Fitting an antibody to a HicA family toxin

This site on a bacterial HicA family toxin, from a type II toxin-antitoxin system, mixes positive and negative side chains with nonpolar patches. A binder must cover that surface while compensating for the water it strips from charged groups. Here the binder is an antibody Fv. Every structure and every change in binding described is computed, not measured.

Target: MPKNIPSLKPKELIKLLEQAGCTFHREGKGDHCLYTREVDGKRRVVPIYMGAREMSPGYVLRIFRQFGFTDEEVESLLS

Starting design: VH: QITLKESGPTLVKPTQTLTLTCTFSGFSLSEYFVYVSWIRQPPGKALEWLASIDYDDDKYYNPSLKSRLTVTKDTSKNQVVLTMTNMDPVDTATYYCARSRYSPLKYWGQGTLVTVSS VL: DIQMTQSPSSLSTSVGDRVTITCRASQDISGFLAWYQQKPGKAPKLLIYDASSLQSGVASRFSGSGSGTDFTFTISSLQPEDVATYFCQQYESKPLTFGQGTKLEIK

Predicted starting complex, target first:
Amino acid sequence: MPKNIPSLKPKELIKLLEQAGCTFHREGKGDHCLYTREVDGKRRVVPIYMGAREMSPGYVLRIFRQFGFTDEEVESLLS
Amino acid sequence: QITLKESGPTLVKPTQTLTLTCTFSGFSLSEYFVYVSWIRQPPGKALEWLASIDYDDDKYYNPSLKSRLTVTKDTSKNQVVLTMTNMDPVDTATYYCARSRYSPLKYWGQGTLVTVSS
Amino acid sequence: DIQMTQSPSSLSTSVGDRVTITCRASQDISGFLAWYQQKPGKAPKLLIYDASSLQSGVASRFSGSGSGTDFTFTISSLQPEDVATYFCQQYESKPLTFGQGTKLEIK
Repeated sequence: MPKNIPSLKPKELIKLLEQAGCTFHREGKGDHCLYTREVDGKRRVVPIYMGAREMSPGYVLRIFRQFGFTDEEVESLLS
Repeated sequence: QITLKESGPTLVKPTQTLTLTCTFSGFSLSEYFVYVSWIRQPPGKALEWLASIDYDDDKYYNPSLKSRLTVTKDTSKNQVVLTMTNMDPVDTATYYCARSRYSPLKYWGQGTLVTVSS
Repeated sequence: DIQMTQSPSSLSTSVGDRVTITCRASQDISGFLAWYQQKPGKAPKLLIYDASSLQSGVASRFSGSGSGTDFTFTISSLQPEDVATYFCQQYESKPLTFGQGTKLEIK
């Protein structure tokens, strides 16, 4: 598990994902937005729940892992 | 160095409103991802999280106590204020303020014992 | 709300003994668990964060392990200064919740 995973607000998570090469795809159902990342020749599409005031550290970690970030990459992005 | 200190009354009568101030130094609540939290501990019992306020002025309350709690900040004074209404003898506890950036509470005040009795 | 159940409630052992304390979370908290030491009249001191990461300045005889719902805190060789109450705390979900504590004493 990466160290020092914070709780994040949706806009903070989105900013980090965009800085890391993820891009907006489309609005999803409910309060979800879909973002994409291309890594190792594969395109990943990840729904992100935007309706919480603050996302738990467990949710934040799951989102980064669904995009295929390694623990080291996550620590670097959050430092 | 980061320090926090709780101040306020040590004796409160039932039904009164408690107001506690956390005064801190070595950091600012305008720093990103910084939280100041209030936690209490009844004598000999578990710690209970009460409320937090963050750098973005968002406030978070324990749902079991939300109707009784208000947390505010004054960034220019490096202070966070907790107000708790309708105090009862079961609310007798040591009240702490603490600072976190990544959810674990690394920096704690010394705590202040608040006794609620007639 | 995530309840934290700590075991044992109290423990009395000898200097040099290995001490083991457990916490169980009522829901999966991944590794978002901290361990604190608290001495009488003092605020808690953070020892372990993220289940197994040693906080800076904390002695290496303290360690933590676990993920999901079951967590273990260990003192490899008990020292006299380790007499205290120990708490776990989860920070996966608000409200933040703490174990009820384990009071550690020396025989």

Numbering is sequential along each chain. Binder residues are marked VH or VL, and all others belong to the target. Each mutant is made from and compared with the baseline, the best design so far.

Q: VH Tyr60 lies against Glu54 and hydrogen-bonds to it, while VL Phe32 touches Met1, Ile5, Pro57 and Gly58. What is the expected effect of changing VH tyrosine 60 to arginine and VL phenylalanine 32 to tyrosine?

A: Binding is expected to diminish greatly. No reliable pose emerges, so the new contacts are unknown. Losing the VH ring or adding a hydroxyl to a largely nonpolar patch could be responsible.

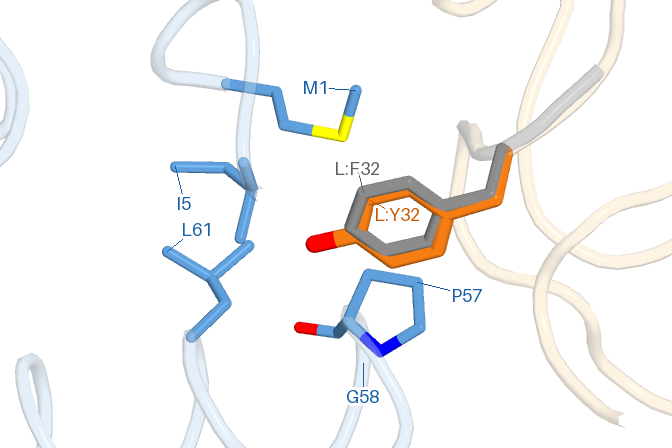
VL phenylalanine 32 to tyrosine, overlaid on the earlier pose, with the old side chain gray, the new one orange and target Met1, Ile5, Pro57 and Gly58 blue. These views use one predicted model apiece and draw its polar contacts as dashes; the description keeps to bonds found in a majority of the models.

Q: VL Ser30 has no lasting contact with the target. How would binding shift on changing VL serine 30 to methionine?

A: It is predicted to strengthen, and this mutant becomes the baseline. VL Met30 rests against Gly58, Leu61 and Arg62. Its longer, flexible, nonpolar side chain probably covers helix surface that serine cannot reach.

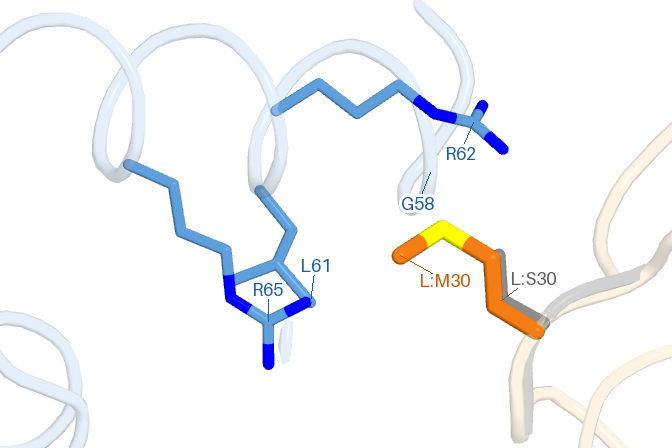
VL serine 30 to methionine, beside target Gly58, Leu61, Arg62 and Arg65.

Q: VH Asp54 forms a salt bridge with Lys9 and sits near Glu54, VH Lys59 has a backbone hydrogen bond with Arg53, and VL Phe32 covers the patch around Ile5. Does changing VH aspartate 54 to asparagine, VH lysine 59 to tryptophan and VL phenylalanine 32 to glutamate leave binding increased, decreased or unchanged?

A: Greatly decreased, by prediction, with no dependable bound structure. A charge on the nonpolar patch and the loss of a partner for Lys9 are plausible costs, though the substitutions cannot be separated.

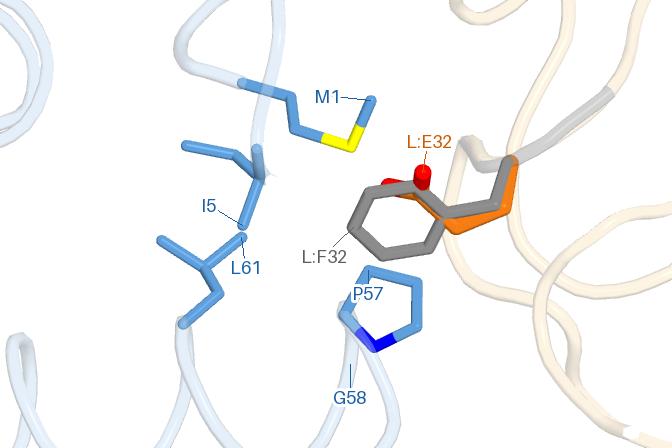
VL phenylalanine 32 to glutamate, overlaid on the earlier pose near target Met1, Ile5 and Pro57.

Q: VL Met30 touches Gly58, Leu61 and Arg62, and the framework residue VL Tyr49 grazes Asn4. Is changing VL methionine 30 to aspartate and VL tyrosine 49 to glutamine likely to strengthen binding?

A: No, predicted binding is far weaker. Yet VL Asp30 forms a salt bridge with Arg62, and VL Gln49 hydrogen-bonds to Asn4. These polar contacts compete with water and may not repay the lost methionine packing.

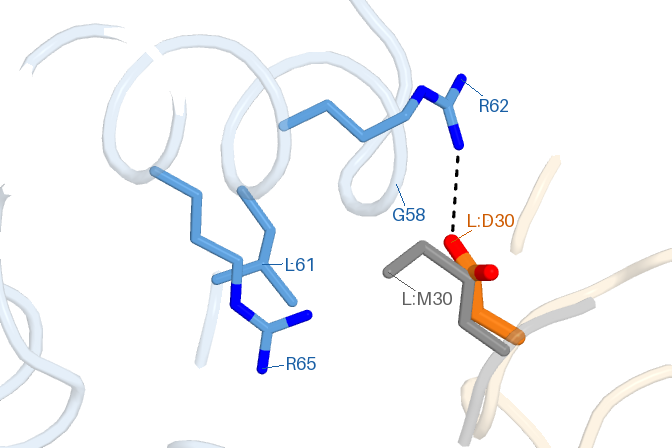
VL methionine 30 to aspartate, beside target Gly58, Leu61 and Arg62.

Q: VH Leu29 makes no persistent target contact, whereas VH Tyr60 engages Glu54. What should we expect from changing VH leucine 29 to isoleucine and VH tyrosine 60 to threonine?

A: Binding is expected to fall sharply, and the binder's placement becomes uncertain. Threonine keeps a hydroxyl but is probably too short to replace tyrosine. The isoleucine might also disturb its own loop.

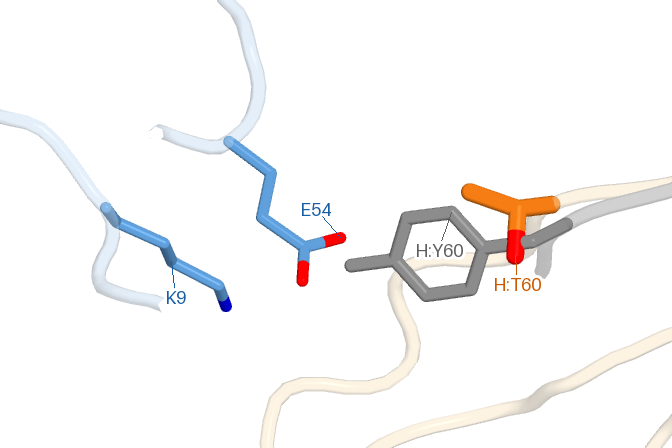
VH tyrosine 60 to threonine, near target Lys9 and Glu54.

Q: VH Tyr60 hydrogen-bonds to Glu54, and VL Gly31 only brushes Met1. How would binding respond to changing VH tyrosine 60 to phenylalanine and VL glycine 31 to glutamate?

A: It is predicted to weaken. VH Phe60 lies against Arg53 and Glu54 without the hydrogen bond, and VL Glu31 contacts Met1. The cost could come from the missing hydroxyl or from replacing a flexible glycine with a charged residue.

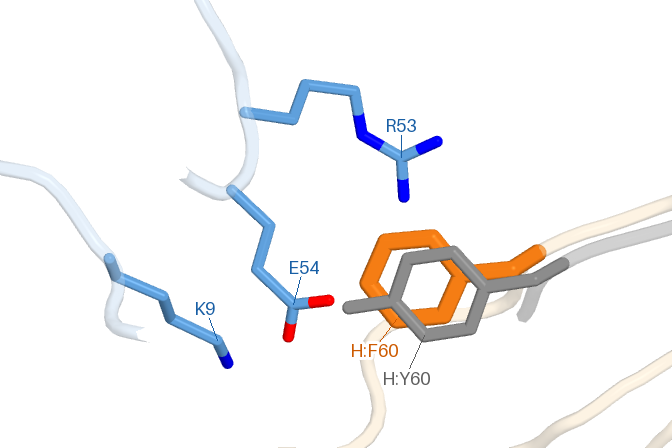
VH tyrosine 60 to phenylalanine, near target Lys9, Arg53 and Glu54.

Q: VH Tyr60 meets Glu54, VH Tyr102 rests on Asn4 and Pro6, and VL Met30 covers the helix at Leu61. How would you classify the effect of changing VH tyrosine 60 to arginine, VH tyrosine 102 to glycine and VL methionine 30 to tyrosine?

A: As a large predicted decrease. There is no trustworthy pose to explain it, but altering several packing residues at once may remove too much support.

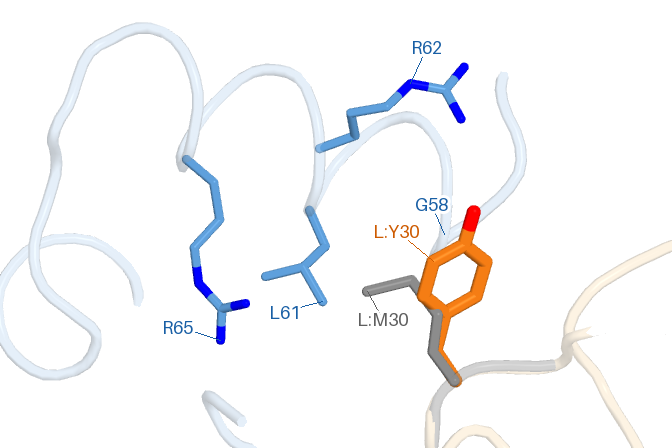
VL methionine 30 to tyrosine, beside target Gly58, Leu61 and Arg62.

Q: VH Tyr35 touches and hydrogen-bonds to Glu54, VH Tyr102 contacts Asn4 and Pro6, and VH Ser103 skims Ser7. Is changing VH tyrosine 35 to histidine, VH tyrosine 102 to lysine and VH serine 103 to glycine likely to strengthen binding?

A: Yes, predicted binding improves, and all three enter the baseline. VH His35 keeps the hydrogen bond, while VH Gly103 has no stable contact. VH Lys102 still touches Asn4 and Pro6 and adds a hydrogen bond to the Leu78 backbone. That reach may help, although its contribution is not isolated.

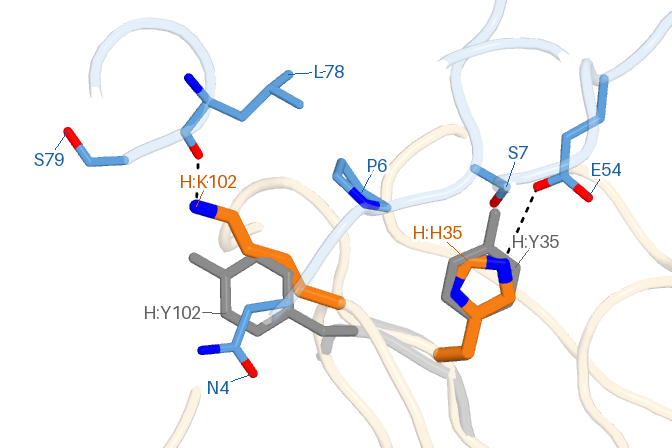
VH tyrosine 102 to lysine and VH tyrosine 35 to histidine, with target Asn4, Pro6, Glu54 and Leu78.

Q: VH His35 and VH Tyr60 both hydrogen-bond to Glu54, and the latter also lies against Arg53 and Glu54. What is the expected effect of changing VH histidine 35 to tyrosine and VH tyrosine 60 to phenylalanine?

A: The pair is expected to enhance binding and is carried forward. VH Tyr35 bonds to Glu54, and VH Phe60 retains the packing, suggesting that its ring matters more than a hydroxyl. The contacts do not explain the gain.

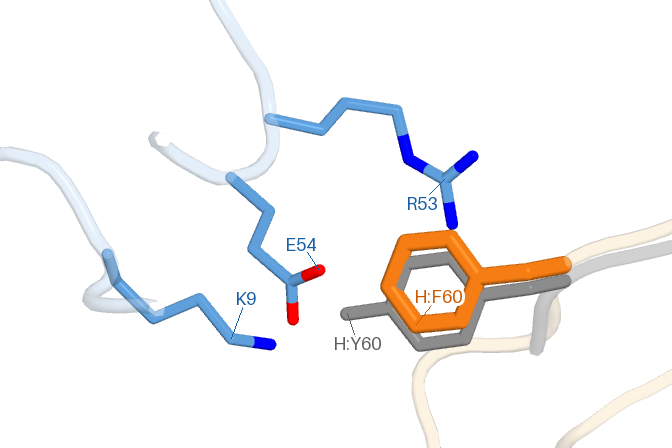
VH tyrosine 60 to phenylalanine, with target Lys9, Arg53 and Glu54.

Q: VH Phe60 touches Arg53 and Glu54, and VL Met30 touches Gly58, Leu61 and Arg62. How would binding shift on changing VH phenylalanine 60 to tyrosine and VL methionine 30 to glycine?

A: Modelled binding weakens. VH Tyr60 regains its bond to Glu54, but VL Gly30 loses the helix contacts, and a salt bridge between VL Asp28 and Arg62 disappears. Removing methionine seems the likelier cause, given its earlier benefit alone.

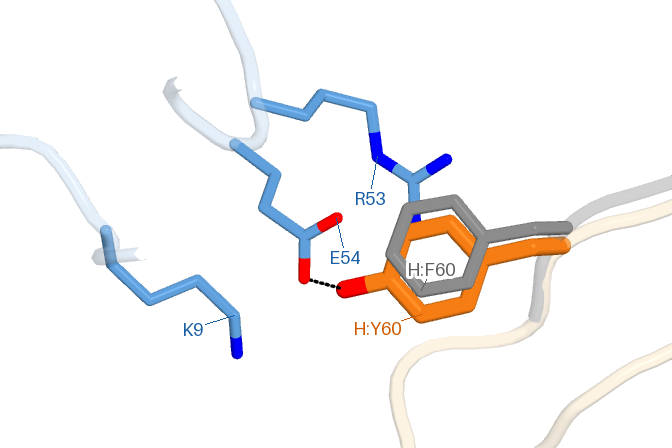
VH phenylalanine 60 to tyrosine, near target Lys9, Arg53 and Glu54.

Q: VL Glu92 hydrogen-bonds to Ser56 and the Gly58 backbone. Is binding increased, decreased or unchanged by changing VL glutamate 92 to lysine?

A: Greatly decreased in the prediction, which yields no credible pose. Lysine's charged amine cannot accept hydrogen bonds as glutamate does, and nearby Arg62 may repel it. This lone substitution suggests that the glutamate is an anchor.

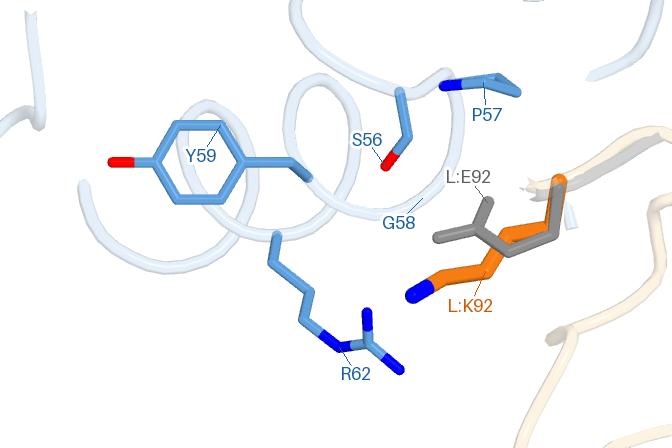
VL glutamate 92 to lysine, overlaid on the earlier pose near target Ser56, Gly58 and Arg62.

Q: VH Tyr55 hydrogen-bonds to Glu12, while VL Asp50 touches Met1 and bonds to the Asn4 backbone. Is changing VH tyrosine 55 to glutamate and VL aspartate 50 to leucine likely to strengthen binding?

A: No, it is predicted to weaken markedly. VH Glu55 puts negative charge beside Glu12, and VL Leu50 contacts Met1 and Lys3 without the backbone bond. VH Lys102 leaves Pro6 and Leu78 to pair with Glu54, close to the positive Lys9. Repulsion and lost hydrogen bonds probably both contribute.

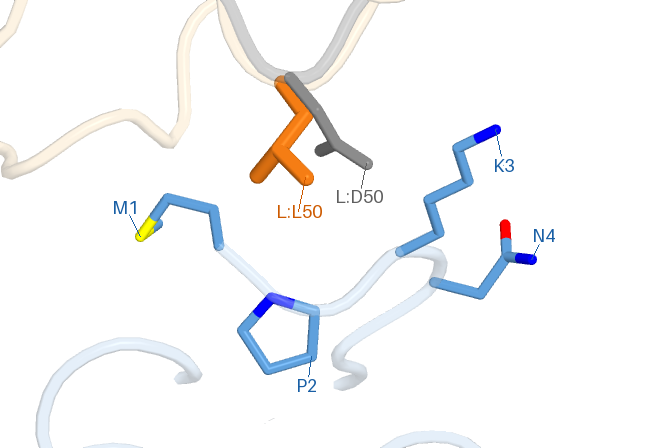
VL aspartate 50 to leucine, beside target Met1, Lys3 and Asn4.

Q: VH Lys59 has a backbone bond with Arg53, VL Asp28 pairs with Arg62, and VL Tyr91 grazes Pro57. What should follow from changing VH lysine 59 to isoleucine, VL aspartate 28 to glutamate and VL tyrosine 91 to arginine?

A: Binding is expected to drop steeply. VH Ile59 keeps the backbone bond, and VL Arg91 hydrogen-bonds to the Ile5 backbone. VL Glu28 loses Arg62, which pairs instead with VL Glu92. That glutamate gives up its bonds to Ser56 and Gly58, probably a poor trade.

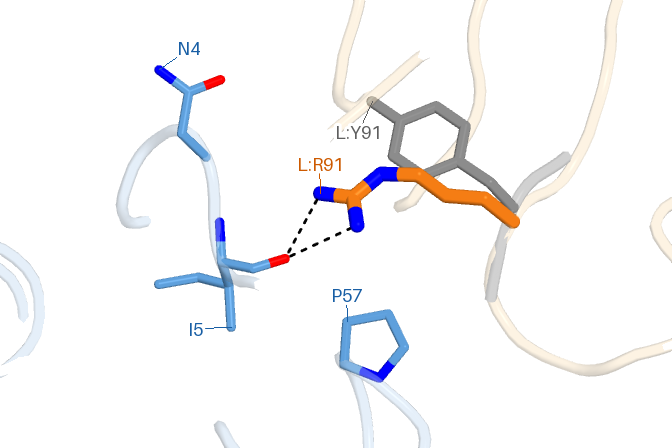
VL tyrosine 91 to arginine, near target Asn4, Ile5 and Pro57.

Q: VH Phe60 rests on Arg53 and Glu54, and VL Asp28 forms a salt bridge with Arg62. How would binding move on changing VH phenylalanine 60 to proline and VL aspartate 28 to glutamate?

A: It is predicted to become far weaker. VH Pro60 loses its hold on the target, the neighbouring VH Lys59 loses its backbone bond, and VL Glu28 scarcely meets Arg62. Proline may distort the backbone as well as removing aromatic packing, and the longer acid seems poorly placed.

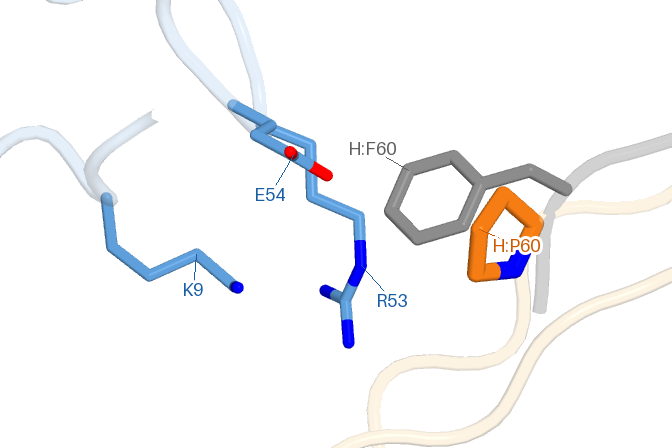
VH phenylalanine 60 to proline, near target Lys9, Arg53 and Glu54.

Q: VH Tyr32 has no regular target contact, while VH Phe60 touches Arg53 and Glu54. How would you classify the effect of changing VH tyrosine 32 to arginine and VH phenylalanine 60 to tyrosine?

A: As a predicted increase, so both join the baseline. VH Tyr60 keeps the packing and hydrogen-bonds to Glu54, while VH Arg32 brushes Glu12. The restored bond, a loose attraction between opposite charges, or both may account for it.

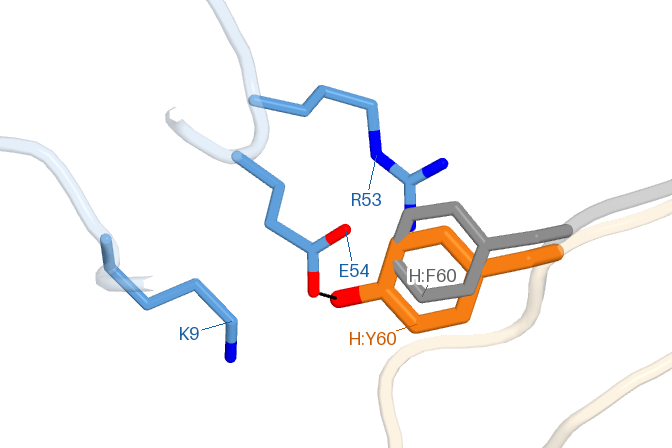
VH phenylalanine 60 to tyrosine, with target Lys9, Arg53 and Glu54.

Q: VH Asp54 pairs with Lys9 but sits near the negative Glu54, and VH Tyr55 touches and hydrogen-bonds to Glu12. Is changing VH aspartate 54 to tryptophan and VH tyrosine 55 to lysine likely to strengthen binding?

A: No, computed binding is much weaker. VH Trp54 lies against Lys9 without a salt bridge, and VH Lys55 fails to engage Glu12 despite its complementary charge. The lost interactions apparently outweigh any relief from repulsion.

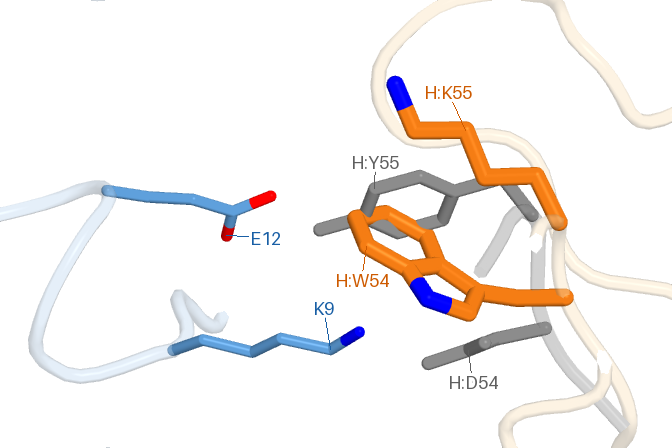
VH aspartate 54 to tryptophan and VH tyrosine 55 to lysine, with target Lys9 and Glu12.

The best design overall combines VH tyrosine 32 to arginine, VH tyrosine 102 to lysine, VH serine 103 to glycine and VL serine 30 to methionine. It is predicted to bind far better than the start, with a confidently modelled interface.

Final design: VH: QITLKESGPTLVKPTQTLTLTCTFSGFSLSERFVYVSWIRQPPGKALEWLASIDYDDDKYYNPSLKSRLTVTKDTSKNQVVLTMTNMDPVDTATYYCARSRKGPLKYWGQGTLVTVSS VL: DIQMTQSPSSLSTSVGDRVTITCRASQDIMGFLAWYQQKPGKAPKLLIYDASSLQSGVASRFSGSGSGTDFTFTISSLQPEDVATYFCQQYESKPLTFGQGTKLEIK

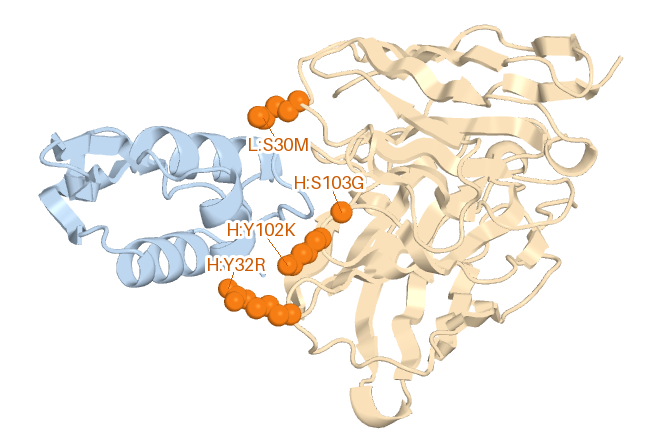
The final complex, with the target pale blue, the binder pale orange and side chains that differ from the start as orange spheres.

On VL, the predictions favor nonpolar cover: methionine at 30 against the helix bearing Leu61, and phenylalanine at 32 over Met1, Ile5 and Pro57. Around these they favor well-placed acids, with VL Glu92 at Ser56 and Gly58, VL Asp50 at the Asn4 backbone and VL Asp28 at Arg62. Only VL positions 30 and 92 are tested alone, so the other preferences are less certain.

On VH, they favor aspartates at 54, 56 and 58 around Lys9, tyrosine at 55 against Glu12, and lysine at 102 reaching from Asn4 and Pro6 to Leu78. VH position 60 suits tyrosine or phenylalanine beside Arg53 and Glu54, with VH Tyr35 and VL Lys94 as polar partners for that glutamate.

The predictions argue against removing the aromatic ring at VH 60, putting polar groups at VL 32, reversing the charge at VL 92, or giving up established packing and hydrogen bonds merely to gain a salt bridge.